# Mutations in a minibinder against a bacterial protein-tyrosine-phosphatase

The target was a bacterial protein-tyrosine-phosphatase.

Target sequence: MTSRAVPFRLVLLCTGNTCRSPLAAAAFREELGADAERVEVLSAGTAASDGQPASLGASEAAARAGLDLAAHRSRRPDAGLLSDADLVLVMEHEHARAAEALGADPCRIHVLSEWPEPGEPALAVSDPFGGSLEAYEECLGRIRRHVRRIVPRVREALRSRPA

Starting minibinder sequence: QSFEEMSEEEQKEFMNELMHEFEKANMEARAEVEKELREQGEDVSEAKRFFRDIGKEVYREWLKVYDRLFP

Backbone model:
Amino acid sequence: MTSRAVPFRLVLLCTGNTCRSPLAAAAFREELGADAERVEVLSAGTAASDGQPASLGASEAAARAGLDLAAHRSRRPDAGLLSDADLVLVMEHEHARAAEALGADPCRIHVLSEWPEPGEPALAVSDPFGGSLEAYEECLGRIRRHVRRIVPRVREALRSRPA
Amino acid sequence: QSFEEMSEEEQKEFMNELMHEFEKANMEARAEVEKELREQGEDVSEAKRFFRDIGKEVYREWLKVYDRLFP
């Protein structure tokens, strides 16, 4: 009998995978703390070019918040990434449609700002690209607030899984 | 060493460094213009949109070149 279970797969999805989704992935890993060993936190972009670093604004905002995006490289999702995901968190509804088209189970797709219940504000997390550093910091702040609401649900799911 | 003599990996790094340098310059120019407008008692909303739109336009054009170079 194997002693190790398959980790919970969480996929963060935006358009380019250089701003919002790498920030969200870093925020999730931070909030999960020790539980990050049990959660595979991945990010991807529906229209990404592979291998790009995080944008300068995202990297600087992350660094100011004590997060490090230096190792991040953008990727497009393949069908296995999404179909095997336990949870797919998207920034906007168009990403949800793209995730479903790429094989994600629609019951596992949620807009970050709305799950597990409608959040503040009712709007999607806006694309900060082209904005000031302040805009990226505001984006990260919003992401972190949503992450704090979501992580308890992830922890609840972990308690029902084999260790 | 010229761009064509670089490895593909080095070429990608060069292109990404160019985009990061543009992002830095755009953010700095925006901050300077907003500072001057505020000192004159003027609204900054149009400057904010201008630099955002420039940033997005430059990124779109840069990406077309990047994708052509590294299909």

All structures and binding outcomes were computed, and none came from experiment.

## Glu23Asp

Glu23Asp shortened a side chain in binder helix 1 that lay against target Ser55 and Leu56 and hydrogen-bonded to the Leu56 backbone. The candidate ranked far lower than the starting design, which remained the reference, the best design so far. No reliable binding pose emerged. Aspartate keeps the charge, so the likely problem was insufficient reach to the target backbone.

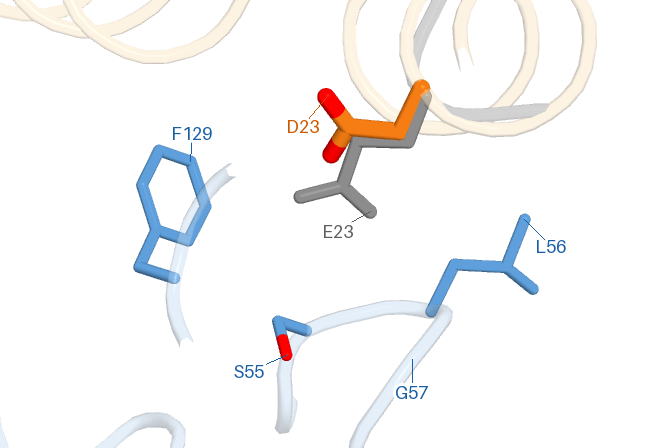
Glu23Asp overlaid on the reference pose, with the old side chain gray, the new one orange and target Ser55, Leu56, Gly57 and Phe129 blue. Only one of the repeated predictions is pictured each time, with dashes for its possible hydrogen bonds; only those that persist from model to model count as bonds in the text.

## Arg52Leu and Lys56Ile

In binder helix 2, Arg52Leu replaced a residue that grazed target Phe129 and Gly130, and Lys56Ile one that rested on Phe129. The pair was predicted to be severely damaging. The binder could not be placed with confidence, perhaps because branched hydrophobic side chains suited this target loop less well than flexible, charged ones.

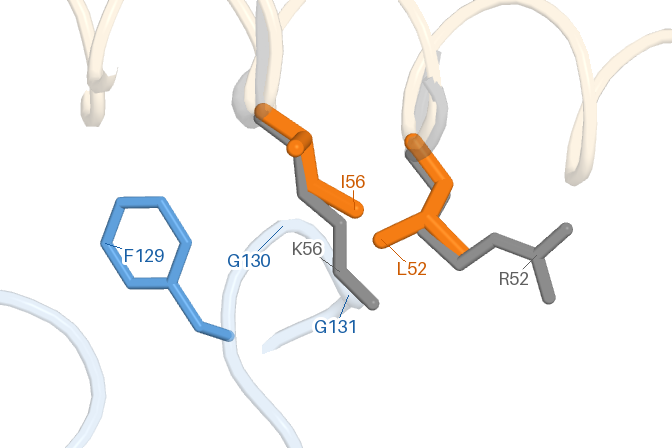
Arg52Leu and Lys56Ile overlaid on the reference pose beside target Phe129, Gly130 and Gly131.

## Glu23Asp, Arg30Gln and Tyr59His

This candidate combined Glu23Asp with Arg30Gln and Tyr59His. Binder Glu23 had held target Ser55 and Leu56, Arg30 had touched Gly131 and Ser132, and Tyr59 had hydrogen-bonded to Gln52 while leaning on Phe129. It came out far behind in the prediction, with no dependable pose. Glu23Asp alone had done similar harm, so the other mutations could not be judged.

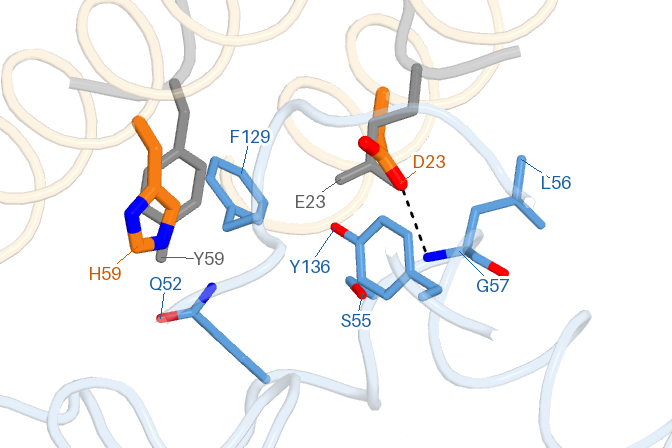
Glu23Asp and Tyr59His near target Gln52, Ser55, Leu56 and Phe129.

## Glu21Asp

Glu21Asp shortened a helix 1 residue that had no consistent contact with the target. It was predicted to be tolerated, with no gain, and was not kept. Asp21 also stayed clear of the target, which probably explained why shortening mattered less here than at position 23.

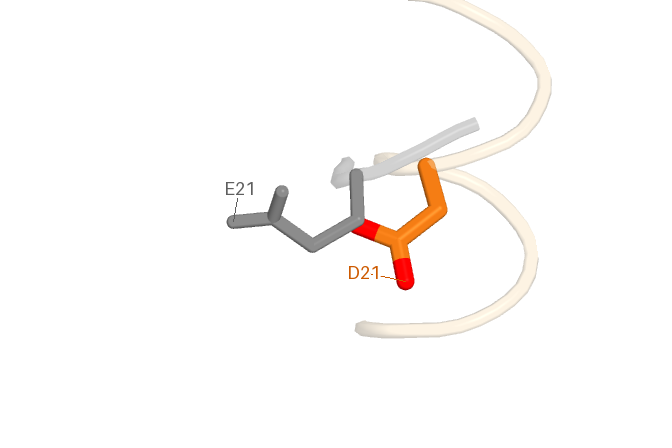
Glu21Asp, with no target residue near enough to be drawn.

## Asn16Met, Asn26Ser and Arg52Phe

Asn16Met changed the binder residue lying against target Pro53, while Asn26Ser and Arg52Phe changed two that skimmed target Gly130, the latter also Phe129. The candidate was expected to be a much weaker binder. Its placement was uncertain, so no contacts showed which mutation was responsible.

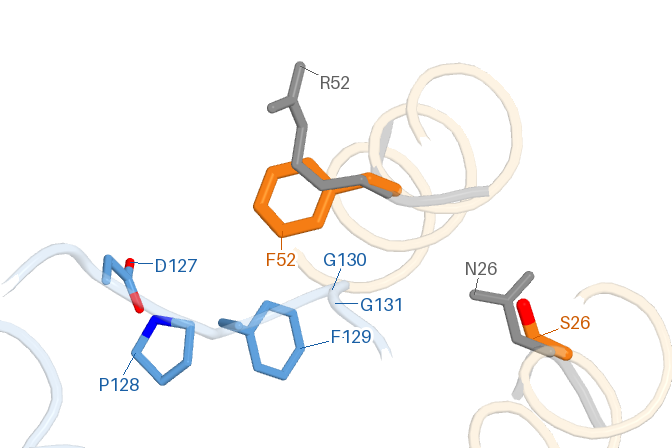
Arg52Phe and Asn26Ser overlaid on the reference pose beside target Asp127 to Gly131.

## Tyr59Phe

Tyr59Phe removed the hydroxyl from the helix 2 residue that hydrogen-bonded to target Gln52 and lay against Phe129. This was expected to reduce affinity sharply, and no convincing complex formed in the model. Because the ring remained, the result suggested that the hydroxyl's bond to Gln52 anchored the interface.

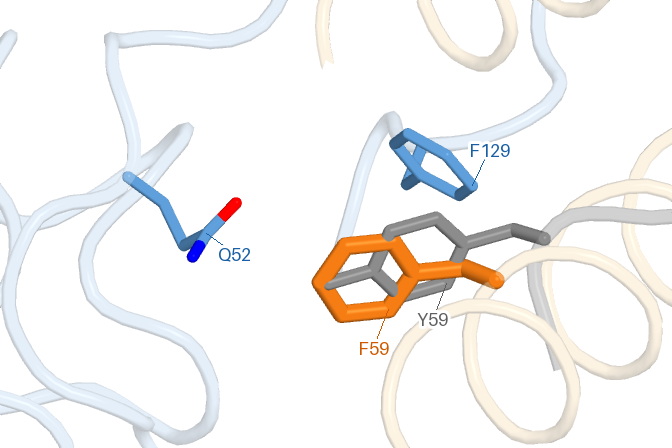
Tyr59Phe with target Gln52 and Phe129.

## Arg30Gln

Arg30Gln, now alone, put a shorter, neutral side chain where helix 1 met target Gly131 and Ser132. The candidate ranked far higher and became the reference. Gln30 kept both contacts and added a hydrogen bond to the Ser132 backbone. That bond plausibly drove the gain, which came even though binder Glu34 now lay near the similarly charged target Glu134.

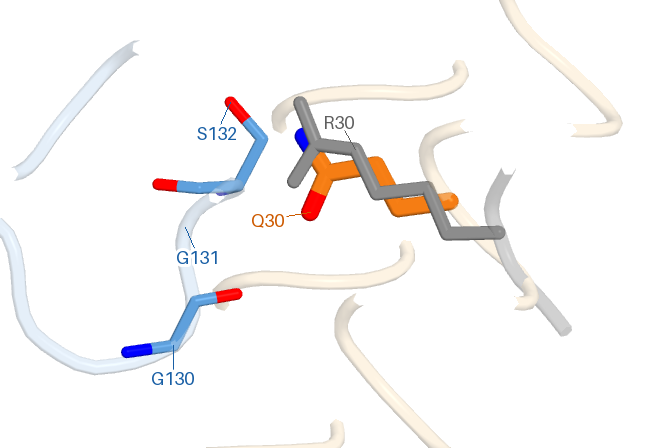
Arg30Gln with target Gly130, Gly131 and Ser132.

## Asn26Tyr and Arg38Ile

Asn26Tyr and Arg38Ile altered helix 1 residues in marginal contact with target Gly130 and Glu134, respectively. The prediction put this candidate far behind. Tyr26 lay against Gly130 and hydrogen-bonded to its backbone, Ile38 made no lasting contact, and binder Glu23 and Lys56 both lost touch with target Phe129. The large ring may have disturbed the fit, although removing a positive charge near Glu134 could also have contributed.

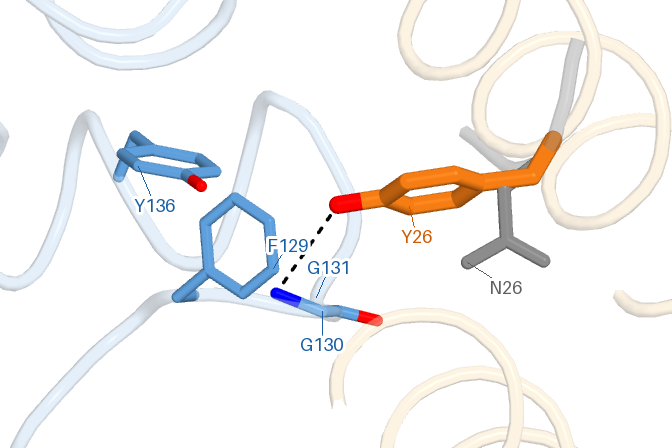
Asn26Tyr with target Phe129, Gly130, Gly131 and Tyr136.

## Gln30Phe

Gln30Phe replaced the amide that touched target Gly131 and Ser132 and bonded to the Ser132 backbone. It ranked lower than the reference. Phe30 retained only packing against Ser132, consistent with a ring being unable to replace the glutamine's hydrogen bond.

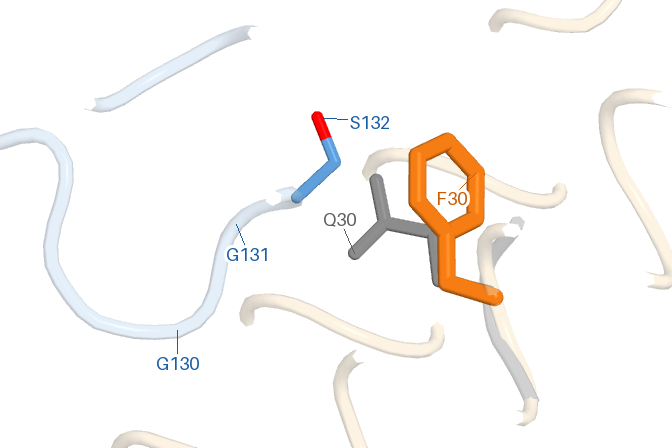
Gln30Phe with target Gly130, Gly131 and Ser132.

## Gln30Arg, Lys56Phe and Leu63His

Gln30Arg restored arginine opposite target Gly131 and Ser132. Lys56Phe replaced a lysine that, in this reference, formed a salt bridge with target Asp127 and touched Phe129, and Leu63His changed a residue brushing target Ser49 and Gln52. Together they were predicted to be highly damaging.

Arg30 bonded to the backbone of Gly130 instead of Ser132, and Phe56 lay against Asp127 and Phe129. His63 hydrogen-bonded to Ser49, which binder Tyr66 now also touched. These additions apparently could not offset losing the Ser132 bond and the salt bridge.

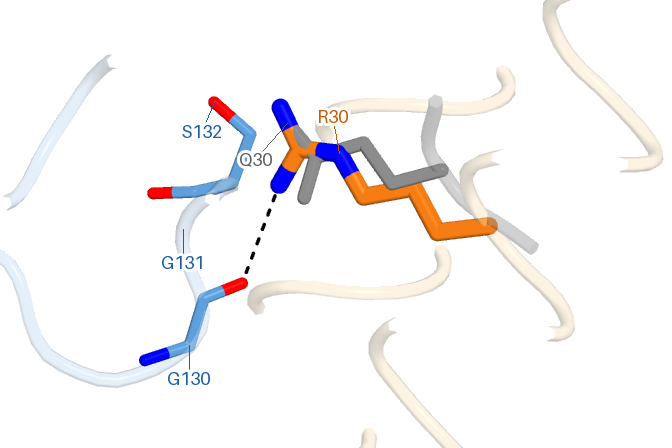
Gln30Arg with target Gly130, Gly131 and Ser132.

## Arg52Lys

Arg52Lys kept the positive charge of a helix 2 residue that now rested on target Gly130. The candidate ranked level with the reference and was not adopted. Lys52 preserved that contact and hydrogen-bonded to the target Asp127 backbone, while binder Lys56 lost contact with Phe129, possibly an even trade.

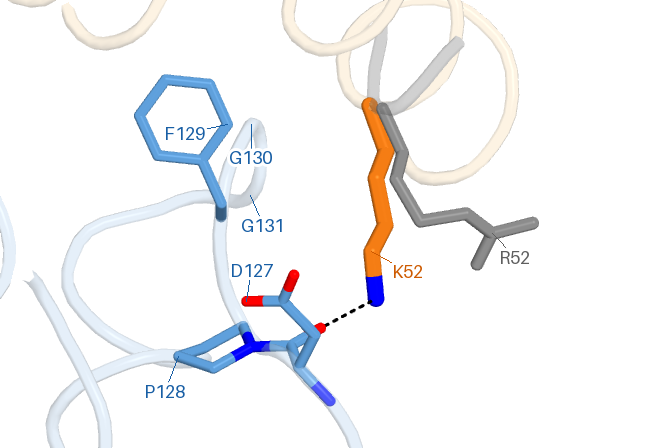
Arg52Lys beside target Asp127 to Gly131.

## Glu23Asn and Tyr59Val

Glu23Asn and Tyr59Val changed the binder's hydrogen-bond partners for the target Leu56 backbone and Gln52; both old side chains also touched Phe129. A much weaker binder was predicted, with no well-defined pose. As with earlier mutations at these positions, the new side chains probably could not reproduce the original bonds.

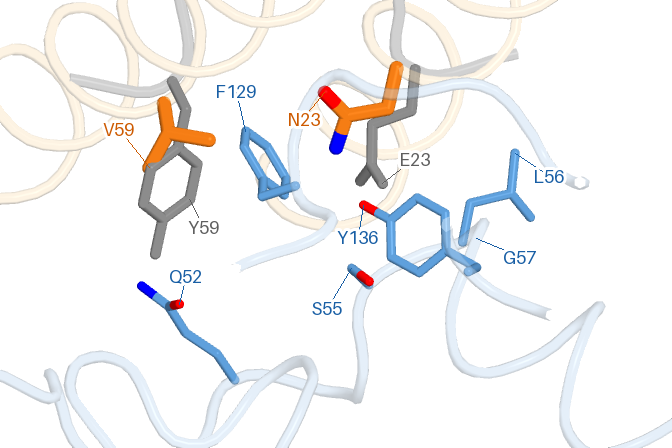
Glu23Asn and Tyr59Val overlaid on the reference pose near target Gln52, Ser55, Leu56 and Phe129.

## His20Leu

His20Leu replaced a helix 1 residue that bonded to the target Ala54 backbone and lay against Leu56. Predicted affinity was essentially unchanged, and the reference kept histidine. Leu20 held the Leu56 contact without the bond, and binder Gln30 lost contact with target Gly131. Hydrophobic packing therefore seemed sufficient at position 20.

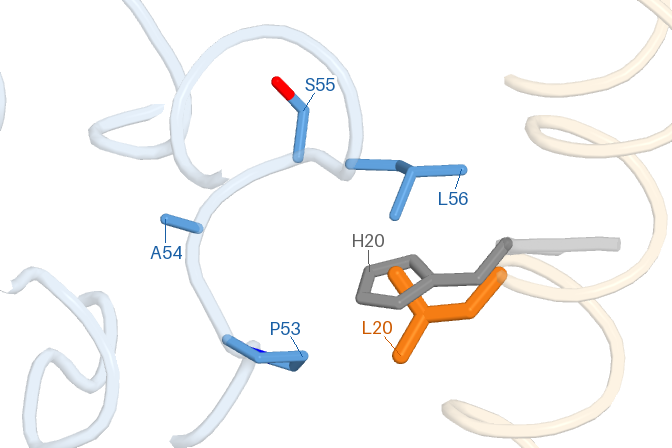
His20Leu with target Pro53, Ala54, Ser55 and Leu56.

## Lys24Arg and Asn26His

Lys24Arg changed a helix 1 residue resting on target Leu56, and Asn26His one that only grazed Gly130. The candidate came out ahead in the prediction, and both mutations entered the reference. Arg24 stayed on Leu56, now joined by binder Met27, while His26 lay against Gly130 and bonded to its backbone.

Tyr26 had made the same bond in a far poorer candidate, so the bond alone did not account for the gain. The smaller histidine may have fitted better, but neither mutation was tested separately.

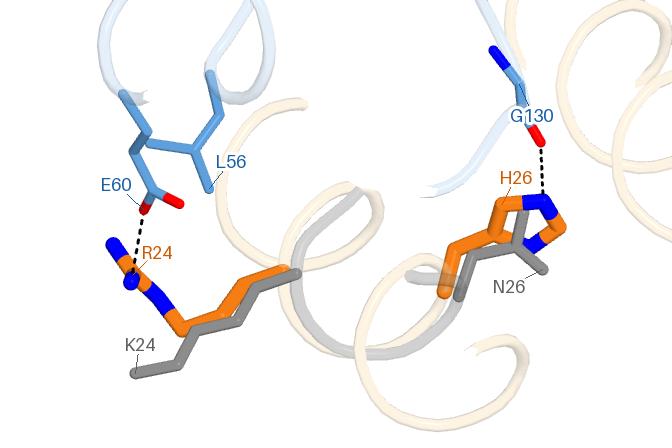
Lys24Arg and Asn26His with target Leu56, Glu60 and Gly130.

## Glu17Arg and Gly55Ala

Glu17Arg reversed a helix 1 charge that had no stable target partner, and Gly55Ala added a methyl group where helix 2 skimmed target Phe129 and Gly130. The pair was predicted to be neutral and was not carried forward. Arg17 remained unengaged and Ala55 settled against Gly130. Any benefit may have been cancelled as binder Met27 and Lys56 lost contact with target Leu56 and Phe129, respectively.

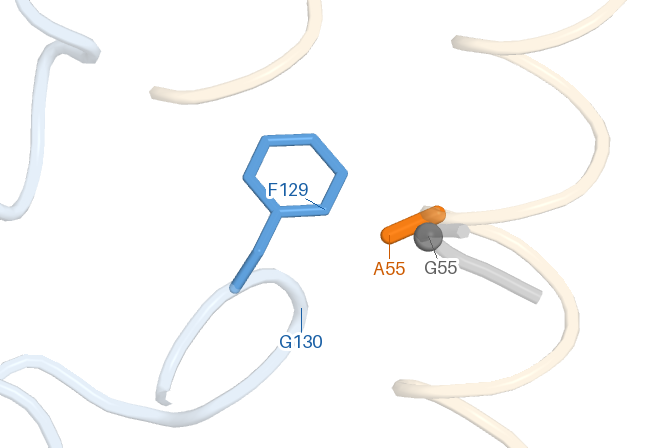
Gly55Ala with target Phe129 and Gly130.

## Arg52Lys in the Arg24 and His26 background

Arg52Lys was tested again in the updated reference, where Arg52 still lay on target Gly130. The ranking hardly moved, and the reference stood. Lys52 again added a bond to the target Asp127 backbone while binder Lys56 lost Phe129, suggesting the same balance as before.

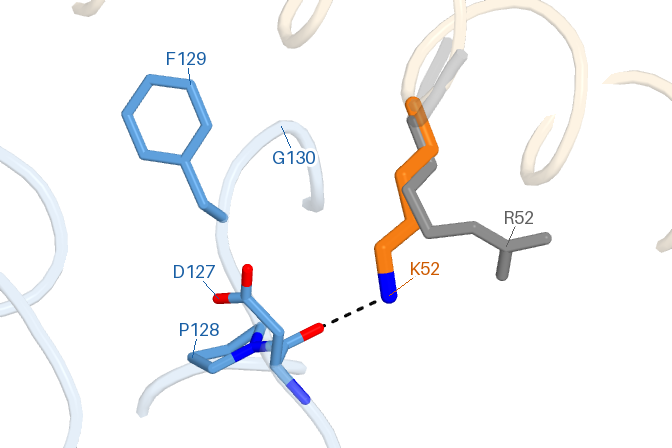
Arg52Lys with target Asp127, Pro128, Phe129 and Gly130.

## Met27Leu, Arg52Lys and Gly55Ala

Met27Leu replaced a helix 1 residue touching target Leu56, Gly57 and Tyr136. It came with Arg52Lys and Gly55Ala, both at sites beside target Gly130. The combination was predicted to be advantageous and became the reference.

Leu27 lay against target Ser132 instead, Lys52 bonded to the backbones of both Asp127 and Phe129, and Ala55 made only glancing contact. Binder Tyr66 gained a bond to the target Asp50 backbone, while Lys56 lost Phe129. Since the other two mutations had appeared in neutral candidates, Met27Leu may have made the difference, but a joint effect was equally possible.

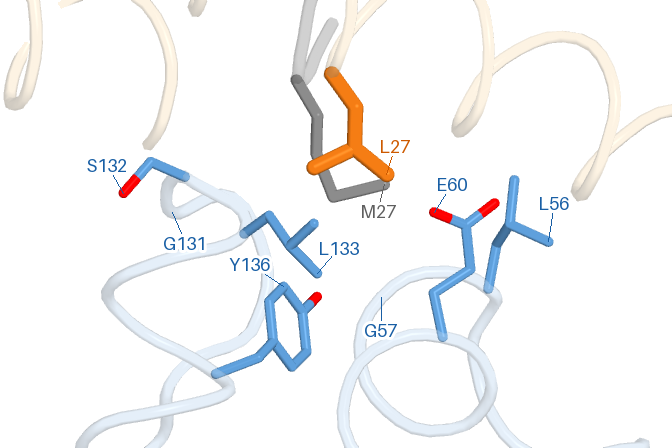
Met27Leu among target residues including Leu56, Gly57, Ser132 and Tyr136.

## Lys52Trp and Leu63His

Lys52Trp removed the amine bonded to the target Asp127 and Phe129 backbones, and Leu63His changed the residue brushing target Ser49 and Gln52. The pair was expected to reduce affinity and was not kept. Trp52 retained only the Gly130 contact, binder Gln30 lost its bond to Ser132, and binder Tyr66 came away from Gln52. These losses probably outweighed a new hydrogen bond from His63 to Ser49 and a salt bridge from binder Lys56 to Asp127.

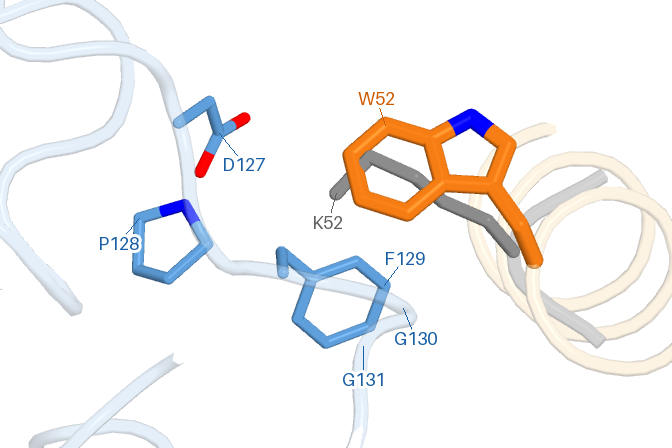
Lys52Trp beside target Asp127 to Gly131.

## Asn16Met and Ala55Tyr

Asn16Met altered the binder's contact with target Pro53, and Ala55Tyr enlarged a residue lightly touching target Phe129 and Gly130. This candidate ranked far lower and had no trustworthy pose. Tyrosine may have been too large for a site that accepted glycine and alanine, although Asn16Met had also been part of an earlier heavy loss.

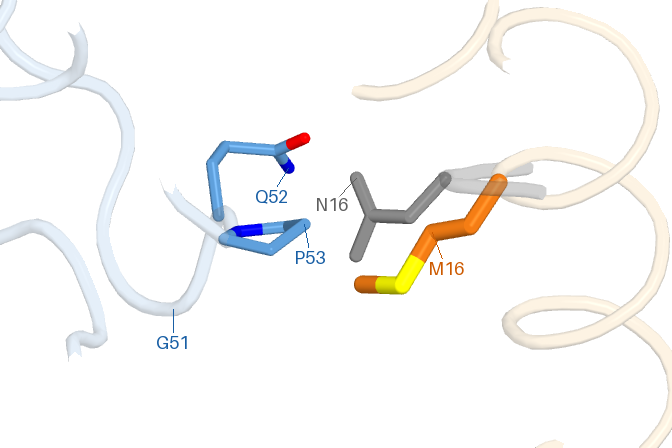
Asn16Met with target Gly51, Gln52 and Pro53.

## Final design

The best design carried Lys24Arg, Asn26His, Met27Leu, Arg30Gln, Arg52Lys and Gly55Ala. It ranked far higher than the starting design, and its interface was predicted with confidence.

Final sequence: QSFEEMSEEEQKEFMNELMHEFERAHLEAQAEVEKELREQGEDVSEAKRFFKDIAKEVYREWLKVYDRLFP

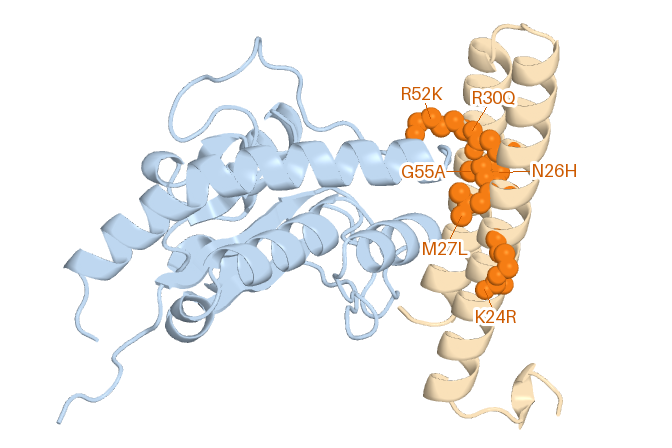
The final complex, with the target pale blue, the binder pale orange and side chains that differ from the start as orange spheres.

## What the predictions favored

The predictions favored polar side chains able to reach the target's backbone. Binder position 23 called for glutamate, bonded to the target Leu56 backbone. At position 30, glutamine bonded to the Ser132 backbone and outranked both arginine and phenylalanine. Position 59 required tyrosine, with its hydroxyl on target Gln52 and its ring on Phe129.

Binder His26 and Lys52 engaged the target loop from Asp127 to Gly130, and Arg24 and Leu27 rested on target Leu56 and Ser132, though these were favored only in combinations. Position 20 accepted histidine or leucine against Leu56. Binder Asn16, Trp62, Tyr66 and Asp67 covered the target loop from Ser49 to Pro53, but none was tested alone.

The predictions argued against shortening binder Glu23 or removing the Tyr59 hydroxyl. Less directly, through combined mutations, they disfavored hydrophobic residues at positions 52 and 56, tyrosine at 26 or 55, methionine at 16 and histidine at 63. New hydrogen bonds did not guarantee a higher rank, particularly when established ones were lost.